# Nanobody variants against a putative centrin from Euglenozoa

## The starting design and how it sat

The starting design was a 126-residue nanobody (VHH) set against the largely helical C-terminal half of a putative centrin from Euglenozoa. All interfaces described here were predicted, and the changes in binding were computed from them rather than measured.

Target sequence: MAALTDEQIREAFNLFDADGSGAIDAEEMALAMKGLGFGDLPRDEVERTVRSMNTNANGLIEYGEFERMVKSRMAQKDSPEEVLKAFQLFDLDKKGKISFANLKEVAKLLGENPGDDVLQEMIAEADEDGDGEVSFEEFKSVMMQMRGK

Starting nanobody: QVQLVESGGGLVQPGGSLRLSCVASGFTYNLFFRPTSGWFRQAPGKEREGLSRINLGRSGATSYSDSVKGRFTISRDNAKNTVYLQMNSLKPEDTAVYYCARFVTPVGTSGEYEYWGQGTQVTVSS

The predicted pose of the binder on its target:
């Protein structure tokens, strides 16, 4: 909801820097990110992120690099509150799922007129469990895919 | 996945014209997001300057900075996933690297996801 402060970022890092060395490993970085509200990071995303960072001679992540990475992700506006707000706009029946009828109504409200087949394809791409509707978790996946691009 | 590629830059004389293109890939229709696109430029030693923006949804609404209004025209071809900048009456002060950008906002939120091209050089010189 509120933007993360420098103090909050430092506290998350310090939780895993138990020996006070100023550096943490990739698993600790992922846990610190989770503590800051970024959720579980997939293993391949963690590996790509660490590969792009400047690590020290031992392959560890120093605070400055951690801070830079956190601030970069903050700029993507990924907070759980924003995701829920967006989902609730589409979940018109407040049942925790977005139906095809919900999508048609929202498109109309936005002044869009995509064809039924376009909307059905959109649902099919998001609908991991095959129930014909988009759950909150499936919606979060769509938001995460845009962020990861 | 998402990629923006500018083209159409080059050397041109004052008073001349150029047409820049920005081809986007990796985008599919998604009602959950509201996309816009824009053109920006950065001259050596100066900050990046926004020039024009276009709504990629049904409205097609455009806006321009005062520095280019009347000389530059943004347009789109959604079928080709391409945005254009027609630049007329070019001046030496228009010399810069020109970037296209795409902005997507989840419907009902204020945050934007930004995607940027690598830039194309425009040089206006005698």
């Amino acid at each position: 909801m509120a933007a993360l402060t420098d103090e909050q970022i430092r506290e998350a890092f310090n939780l895993f820097d138990a020996d006070g060395s100023g550096a943490i490993d990739a698993e600790e970085m992922a846990l610190a990110m989770k503590g800051l509200g970024f959720g579980d990071l997939p293993r391949d995303e963690v590996e790509r992120t660490v590969r792009s960072m400047n690590t020290n001679a031992n392959g560890l992540i120093e605070y400055g690099e951690f801070e830079r990475m956190v601030k970069s992700r903050m700029a993507q506006k990924d907070s759980p509150e924003e995701v829920l707000k967006a989902f609730q706009l589409f979940d018109l029946d407040k049942k925790g799922k977005i139906s095809f009828a919900n999508l048609k109504e929202v498109a109309k409200l936005l002044g869009e007129n995509p064809g039924d087949d376009v909307l059905q394809e959109m649902i099919a791409e998001a609908d991991e469990d095959g129930d014909g509707e988009v759950s909150f978790e499936e919606f979060k996946s769509v938001m995460m895919q845009m962020r990861g691009k | 996945q998402v990629q923006l590629v500018e083209s159409g830059g080059g050397l041109v004389q004052p008073g001349g014209s150029l047409r820049l293109s920005c081809v986007a890939s990796g985008f599919t229709y998604n009602l959950f997001f509201r996309p816009t696109s824009g053109w920006f430029r950065q001259a050596p030693g100066k900050e990046r300057e926004g020039l024009s923006r276009i709504n990629l949804g049904r409205s097609g609404a455009t806006s321009y900075s005062d520095s280019v209004k009347g000389r530059f025209t943004i347009s789109r071809d959604n079928a080709k996933n391409t945005v254009y900048l027609q630049m007329n009456s070019l001046k030496p002060e228009d010399t810069a690297v020109y970037y296209c950008a795409r902005f997507v906002t989840p419907v009902g939120t204020s945050g934007e996801y930004e995607y940027w091209g690598q830039g194309t050089q425009v040089t206006v010189s005698s």

Residues are numbered sequentially along each chain, not by an antibody scheme. In the binder's CDR1, L31, F32 and F33 lay against a hydrophobic target surface that included F90, L103, M122, F139 and M146. From CDR3, V104, Y113 and Y115 gathered around target M146, while P106 met target M143, V107 met target F90 and L110, and T109 met target E82. In CDR2, R58 hydrogen-bonded to the backbone of target G111.

Each mutant was ranked against the reference, meaning the best design up to that point. Replacements always refer to the binder.

## CDR1 and the hydrophobic surface

The predicted effect of T28D/F32W was negative. Binder T28 had only grazed target E125, whereas F32 had sat among target F90, I98, L103, M122 and F139. The mutant could not be placed with confidence. Tryptophan may have been too bulky for that site, or aspartate may have been repelled by target E125, but the pairing left the cause open.

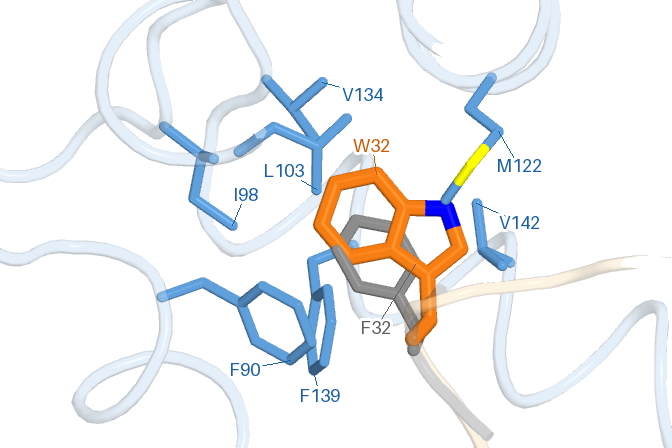
F32W among target F90, I98, L103, M122 and F139, with the old side chain in gray, the new one in orange and target residues in blue. These views use one predicted model apiece and draw its polar contacts as dashes; the text follows the consensus of the predictions, so the two can differ.

F32E was also computed to be unfavorable. It exchanged the ring that had occupied this hydrophobic site for a carboxylate, and no reliable pose emerged. Burying a charge among nonpolar side chains means stripping away its water with little in return, which was the likely cost. F32 was retained.

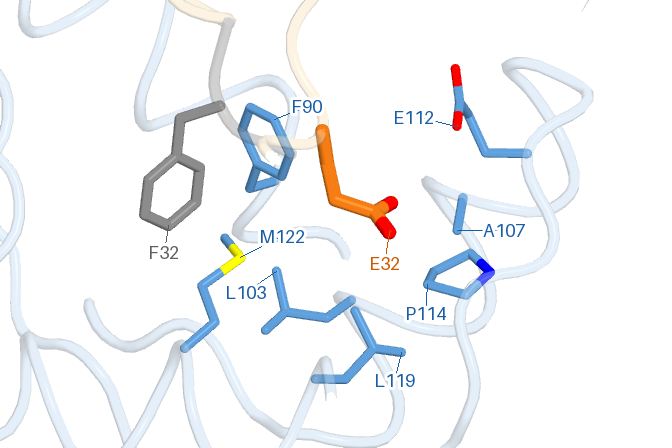
F32E laid onto the earlier design's pose, with target F90, L103, A107 and M122.

## CDR3 near target E82

E112S was neutral in silico. The binder's glutamate had only brushed target K77, and the serine made no consistent contact. The position appeared to contribute little, despite the opposite charges, and the starting design remained the reference.

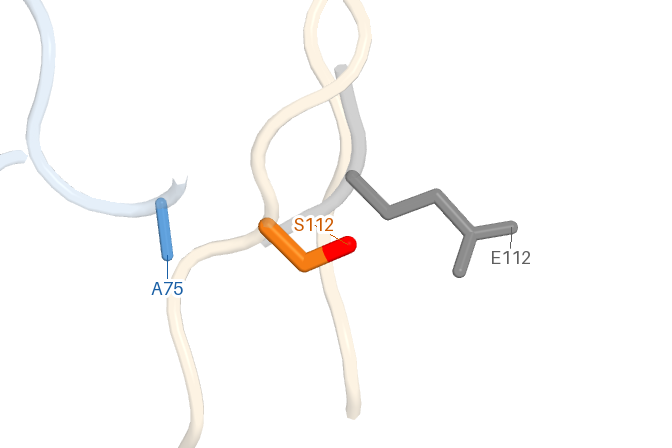
Binder E112S, shown with target A75.

G111I was favored by the calculation. The binder's glycine had made no lasting contact, whereas isoleucine rested against target E82. Elsewhere, the backbone of binder G26 gained a hydrogen bond to target K149. A glutamate has methylene groups that a nonpolar side chain can lie against, and a β-branched residue also restricts a loop more than glycine does, so either effect may have contributed. This mutant became the reference.

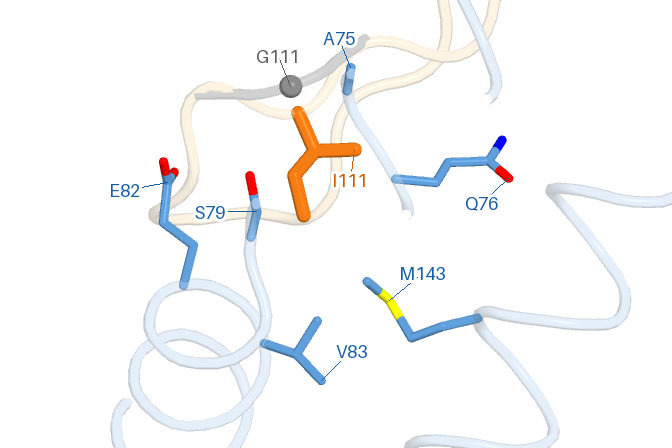
G111I near target S79, E82, V83 and M143, with the old binder laid onto the new pose.

I111S underperformed badly in silico. With serine in place of the isoleucine that had leaned on target E82, the complex had no dependable pose. The result suggested that merely having a side chain here was not enough, and that isoleucine's nonpolar bulk or shape mattered.

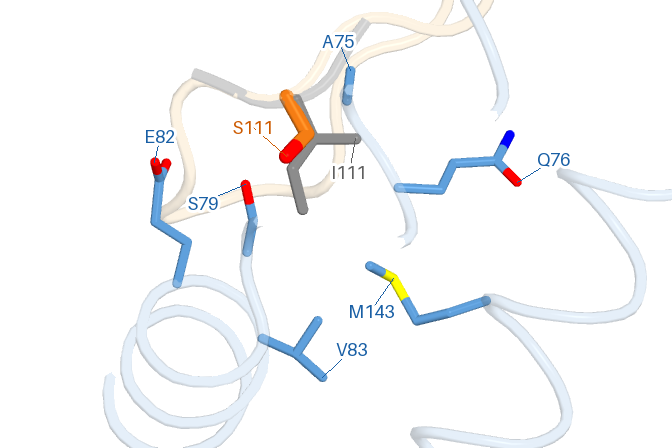
I111S laid onto the earlier design's pose, near target S79, E82, V83 and M143.

## Hydrophobic contacts of CDR1 and CDR3

L31A was expected to hurt binding severely. The leucine had reached target F90, L103, A107, L110, E112 and M122, and the alanine mutant could not be positioned reliably. A methyl group was probably too short to span that surface, leaving a gap in the hydrophobic packing.

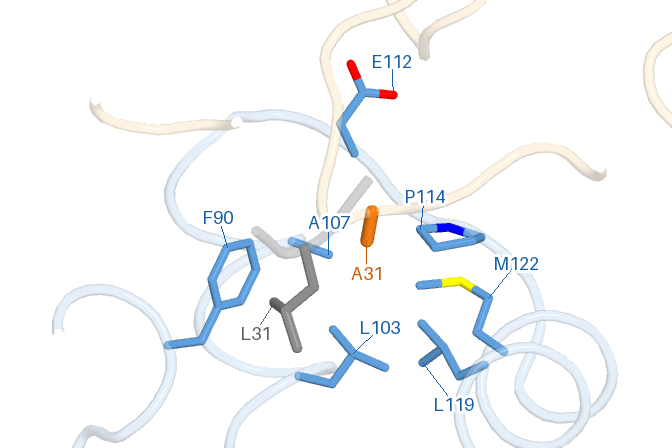
L31A among target F90, L103, A107, E112 and M122.

The calculation strongly disfavored Y115D. The tyrosine had lain against target M146 and K149 while hydrogen-bonding to the M146 backbone. The mutant's placement was uncertain, but aspartate lacks both the ring and the hydroxyl donor. Any attraction to target K149 was apparently too little to compensate.

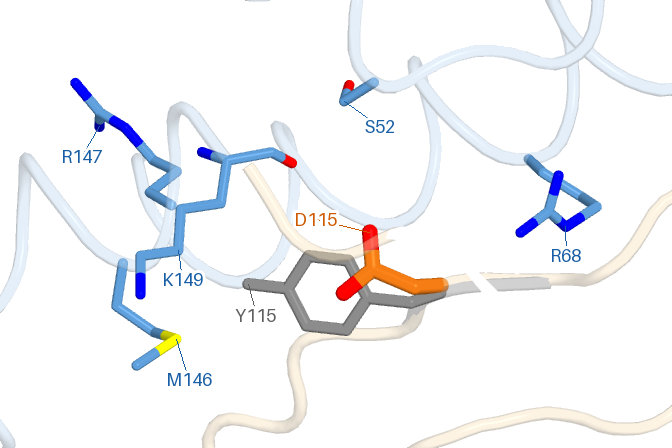
Y115D laid onto the earlier design's pose, with target M146, R147 and K149.

F27Q/I111A had a large negative predicted effect. Binder F27 had made no regular contact with the target, I111 had touched target E82, and the mutant gave no trustworthy pose. Shortening residue 111 could have been costly, as it was with serine, but F27 might also have supported the shape of CDR1. The two effects could not be separated.

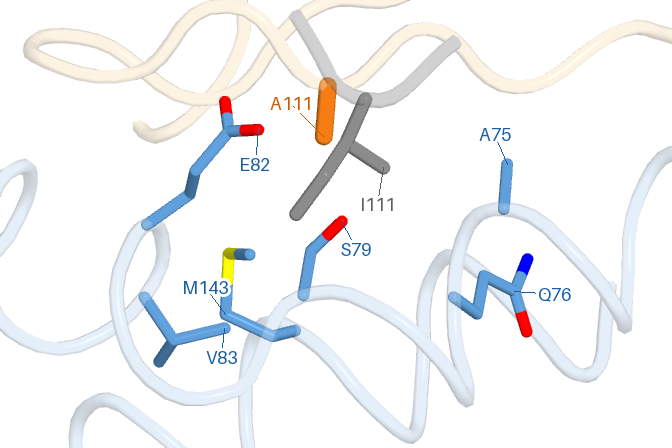
I111A laid onto the earlier design's pose, near target E82, V83 and M143.

## Around target M146 and M122

V104E outperformed the reference in silico. Both valine and glutamate lay against target M146, and the only added contact was elsewhere, where binder R58 now rested on target G111. Glutamate may have kept its methylenes on the methionine while holding its charge out toward water, although the contacts did not clearly explain the gain. V104E was carried forward with G111I.

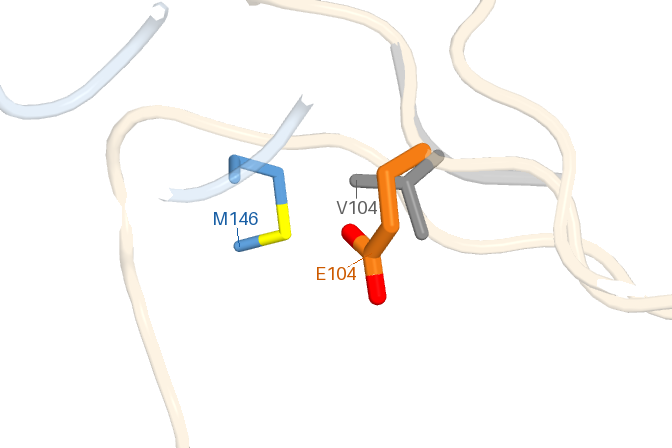
V104E beside target M146.

L31W was computed to be highly unfavorable. In the reference, the leucine fitted among target F90, L103, A107, E112 and M122, and no convincing pose was obtained with tryptophan. Since alanine had also fared poorly, the site seemed to call for a particular size and shape as well as hydrophobicity.

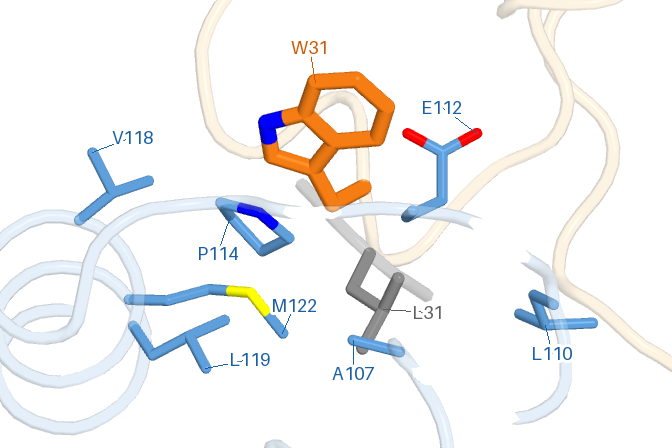
L31W laid onto the earlier design's pose, with target A107, L110, E112 and M122.

For F33S/S110K, the predicted effect was strongly negative. Binder F33 had covered target V142, M143 and M146, of which serine kept only M146. Binder S110 had hydrogen-bonded to target E82 through both backbone and side chain, while lysine merely skimmed target A75 and E82. Binder Y29 gained a hydrogen bond to target E112, but binder L31 lost contact with that residue and E104 came off target M146. Either the missing ring or the missing hydrogen bonds could have caused the decline, and the lysine formed no salt bridge to offset them.

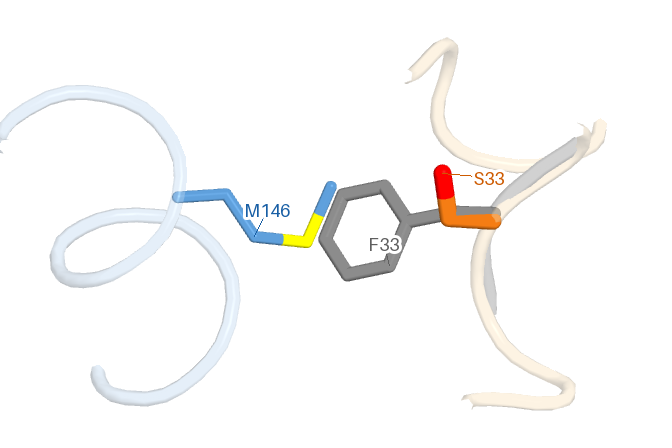
F33S beside target M146, with the old binder laid onto the new pose.

Y29N/I111M was heavily disfavored by the calculation. Binder Y29 had rested on target P114 and V118, and I111 by now touched target D78 as well as E82. The mutant's binding mode was left unresolved. Asparagine offers much less nonpolar surface than tyrosine, and methionine is more flexible than isoleucine, so either replacement might have loosened the fit.

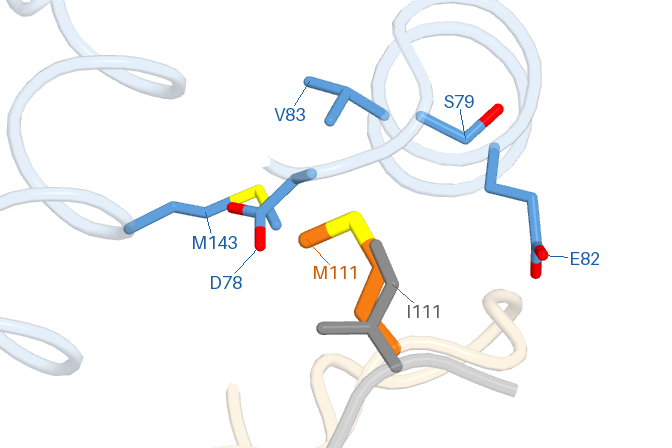
I111M laid onto the earlier design's pose, near target D78, E82, V83 and M143.

E104D underperformed by a wide margin in silico. Aspartate still touched target M146, so the contacts did not account for the drop. One possibility was that a side chain shorter by one methylene held its charge too close to the methionine, a penalty that neither the longer glutamate nor the uncharged valine would pay.

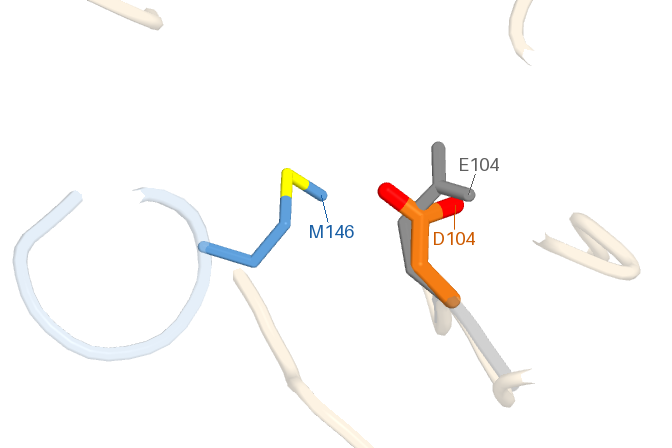
E104D beside target M146, with the old binder laid onto the new pose.

## CDR2 and CDR3 around target L110 to E112

R58S/V107P was expected to help binding. Serine kept the hydrogen bond to the backbone of target G111, gave up arginine's packing there, and bonded to target E112 through its own backbone. Proline kept valine's contacts with target F90 and L110 and added L89. Other binder residues also shifted: R34 gained contact with target L110 and a salt bridge to target E112, P106 reached target A86, and T109 left target E82.

The smaller residue at 58 may have made room for binder R34, and a second consecutive proline may have stiffened CDR3 in a suitable shape. Neither replacement was tested alone, and both passed into the new reference.

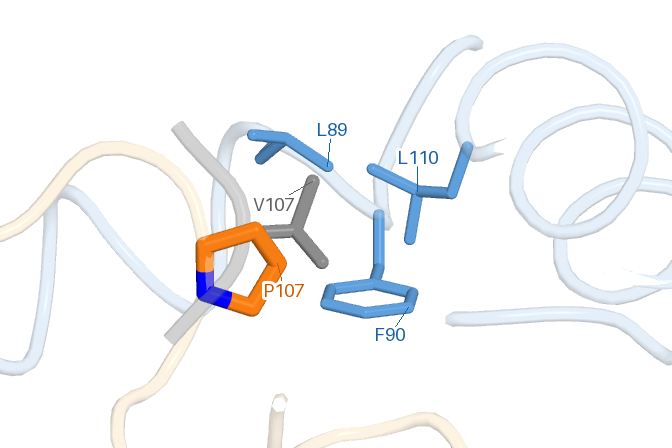
V107P against target L89, F90 and L110.

## Along the target's C-terminal helix

E104D, made again in this new reference, was computed to be unfavorable, though less severely than before. Contact with target M146 again persisted, but binder I111 lost its contact with target M143. Two backgrounds thus agreed that the same charge on a shorter side chain was no substitute for glutamate.

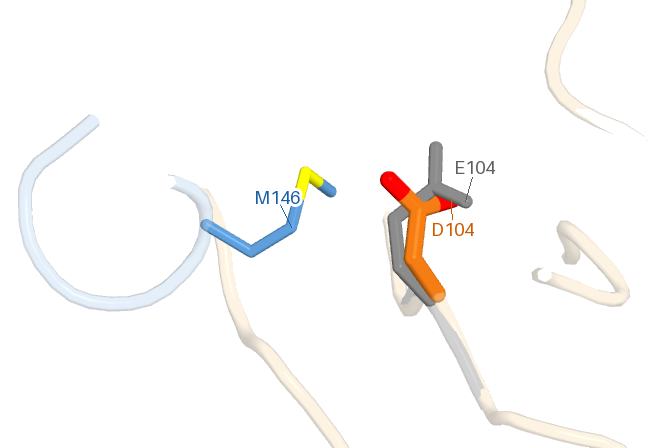
E104D shown with target M146.

The predicted effect of F33L/I111F was sharply negative. Leucine at 33 held target M143 and M146 but no longer reached V142. Binder I111 had been nestled among target D78, E82, V83 and M143, whereas phenylalanine lay against K77, D78 and E82, leaving it only charged partners. Binder Y29 also lost target P114, the R34 salt bridge disappeared, and S58 traded its hydrogen bond to the backbone of target G111 for one to that of N113. Such scattered changes suggested that the binder had shifted, though neither replacement could be singled out.

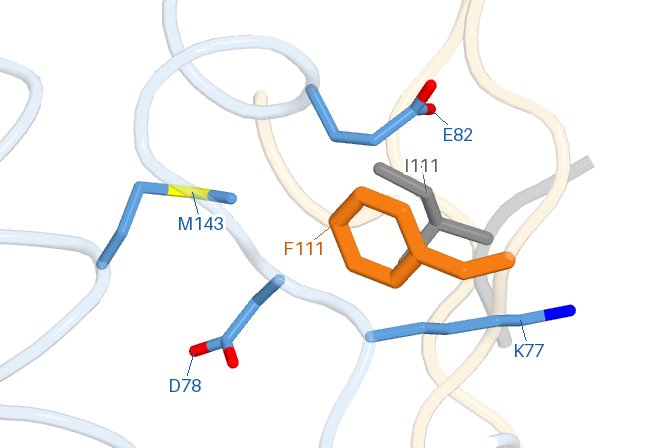
I111F with target K77, D78, E82 and M143, the old binder laid onto the new pose.

N30G/E104S was expected to hurt considerably. Binder N30 had made only glancing contact with target M122 and V142, and E104 had lain on target M146. No well-defined complex was predicted for the mutant. Glycine may have loosened CDR1 just ahead of its hydrophobic residues, serine may have been too small to cover the methionine, or both.

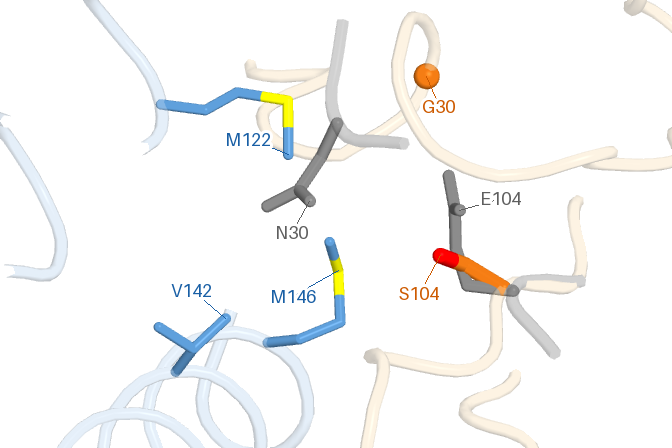
N30G/E104S laid onto the earlier design's pose, with target M122, V142 and M146.

Y113Q was strongly disfavored by the calculation. The tyrosine had hydrogen-bonded to target D78 and lain against D78, M143, M146 and R147, whereas glutamine kept only M146 and R147. Binder L31 exchanged target E112 for V106, while binder V2 lost target K149 and E104 lost target M146. Glutamine can form hydrogen bonds, but it apparently lacked the reach and flat surface needed to bridge the target's D78 loop and C-terminal helix.

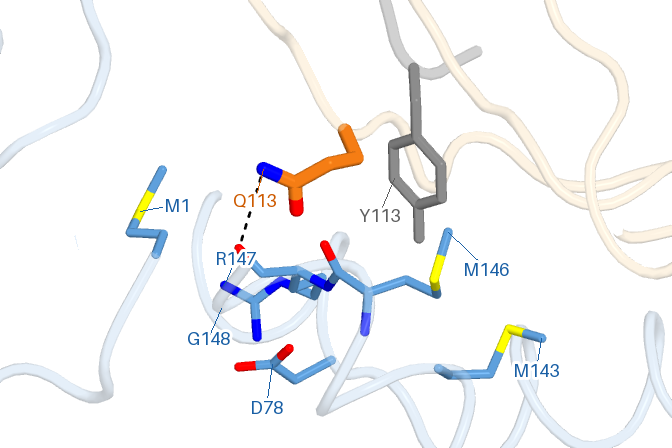
Y113Q among target D78, M143, M146 and R147.

## The whole interface

The best design overall was R58S/V104E/V107P/G111I. It far outperformed the starting design in silico, and its interface was predicted with confidence.

Final nanobody: QVQLVESGGGLVQPGGSLRLSCVASGFTYNLFFRPTSGWFRQAPGKEREGLSRINLGSSGATSYSDSVKGRFTISRDNAKNTVYLQMNSLKPEDTAVYYCARFETPPGTSIEYEYWGQGTQVTVSS

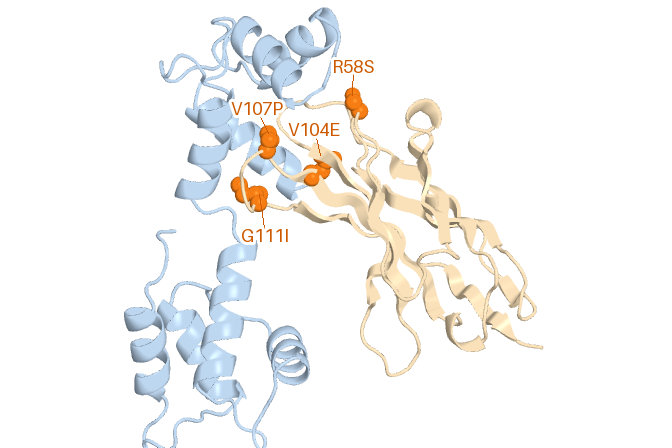
The final complex, with the target in pale blue, the binder in pale orange and the side chains that differ from the start as orange spheres.

The predictions favored a binder that filled the target's hydrophobic surface around F90, L103 and M122 with well-sized nonpolar side chains, namely leucine at binder position 31 and phenylalanine at 32. Along the target's C-terminal helix, they favored tyrosines at binder positions 113 and 115, each combining packing with a hydrogen bond, and glutamate at 104. Isoleucine was the preferred residue at binder position 111, where it reached target D78, E82, V83 and M143. Binder S58 and P107 were favored as a pair, accompanied by a salt bridge from R34 to target E112. Binder Y29, F33 and S110 also looked worth keeping, although each was changed only in a double mutant.

The clearest things to avoid in the binder, according to the calculations, were a much smaller or larger residue at 31, a negative charge at 32, aspartate at 104, a small polar residue at 111, and shorter polar side chains in place of the tyrosines at 113 and 115.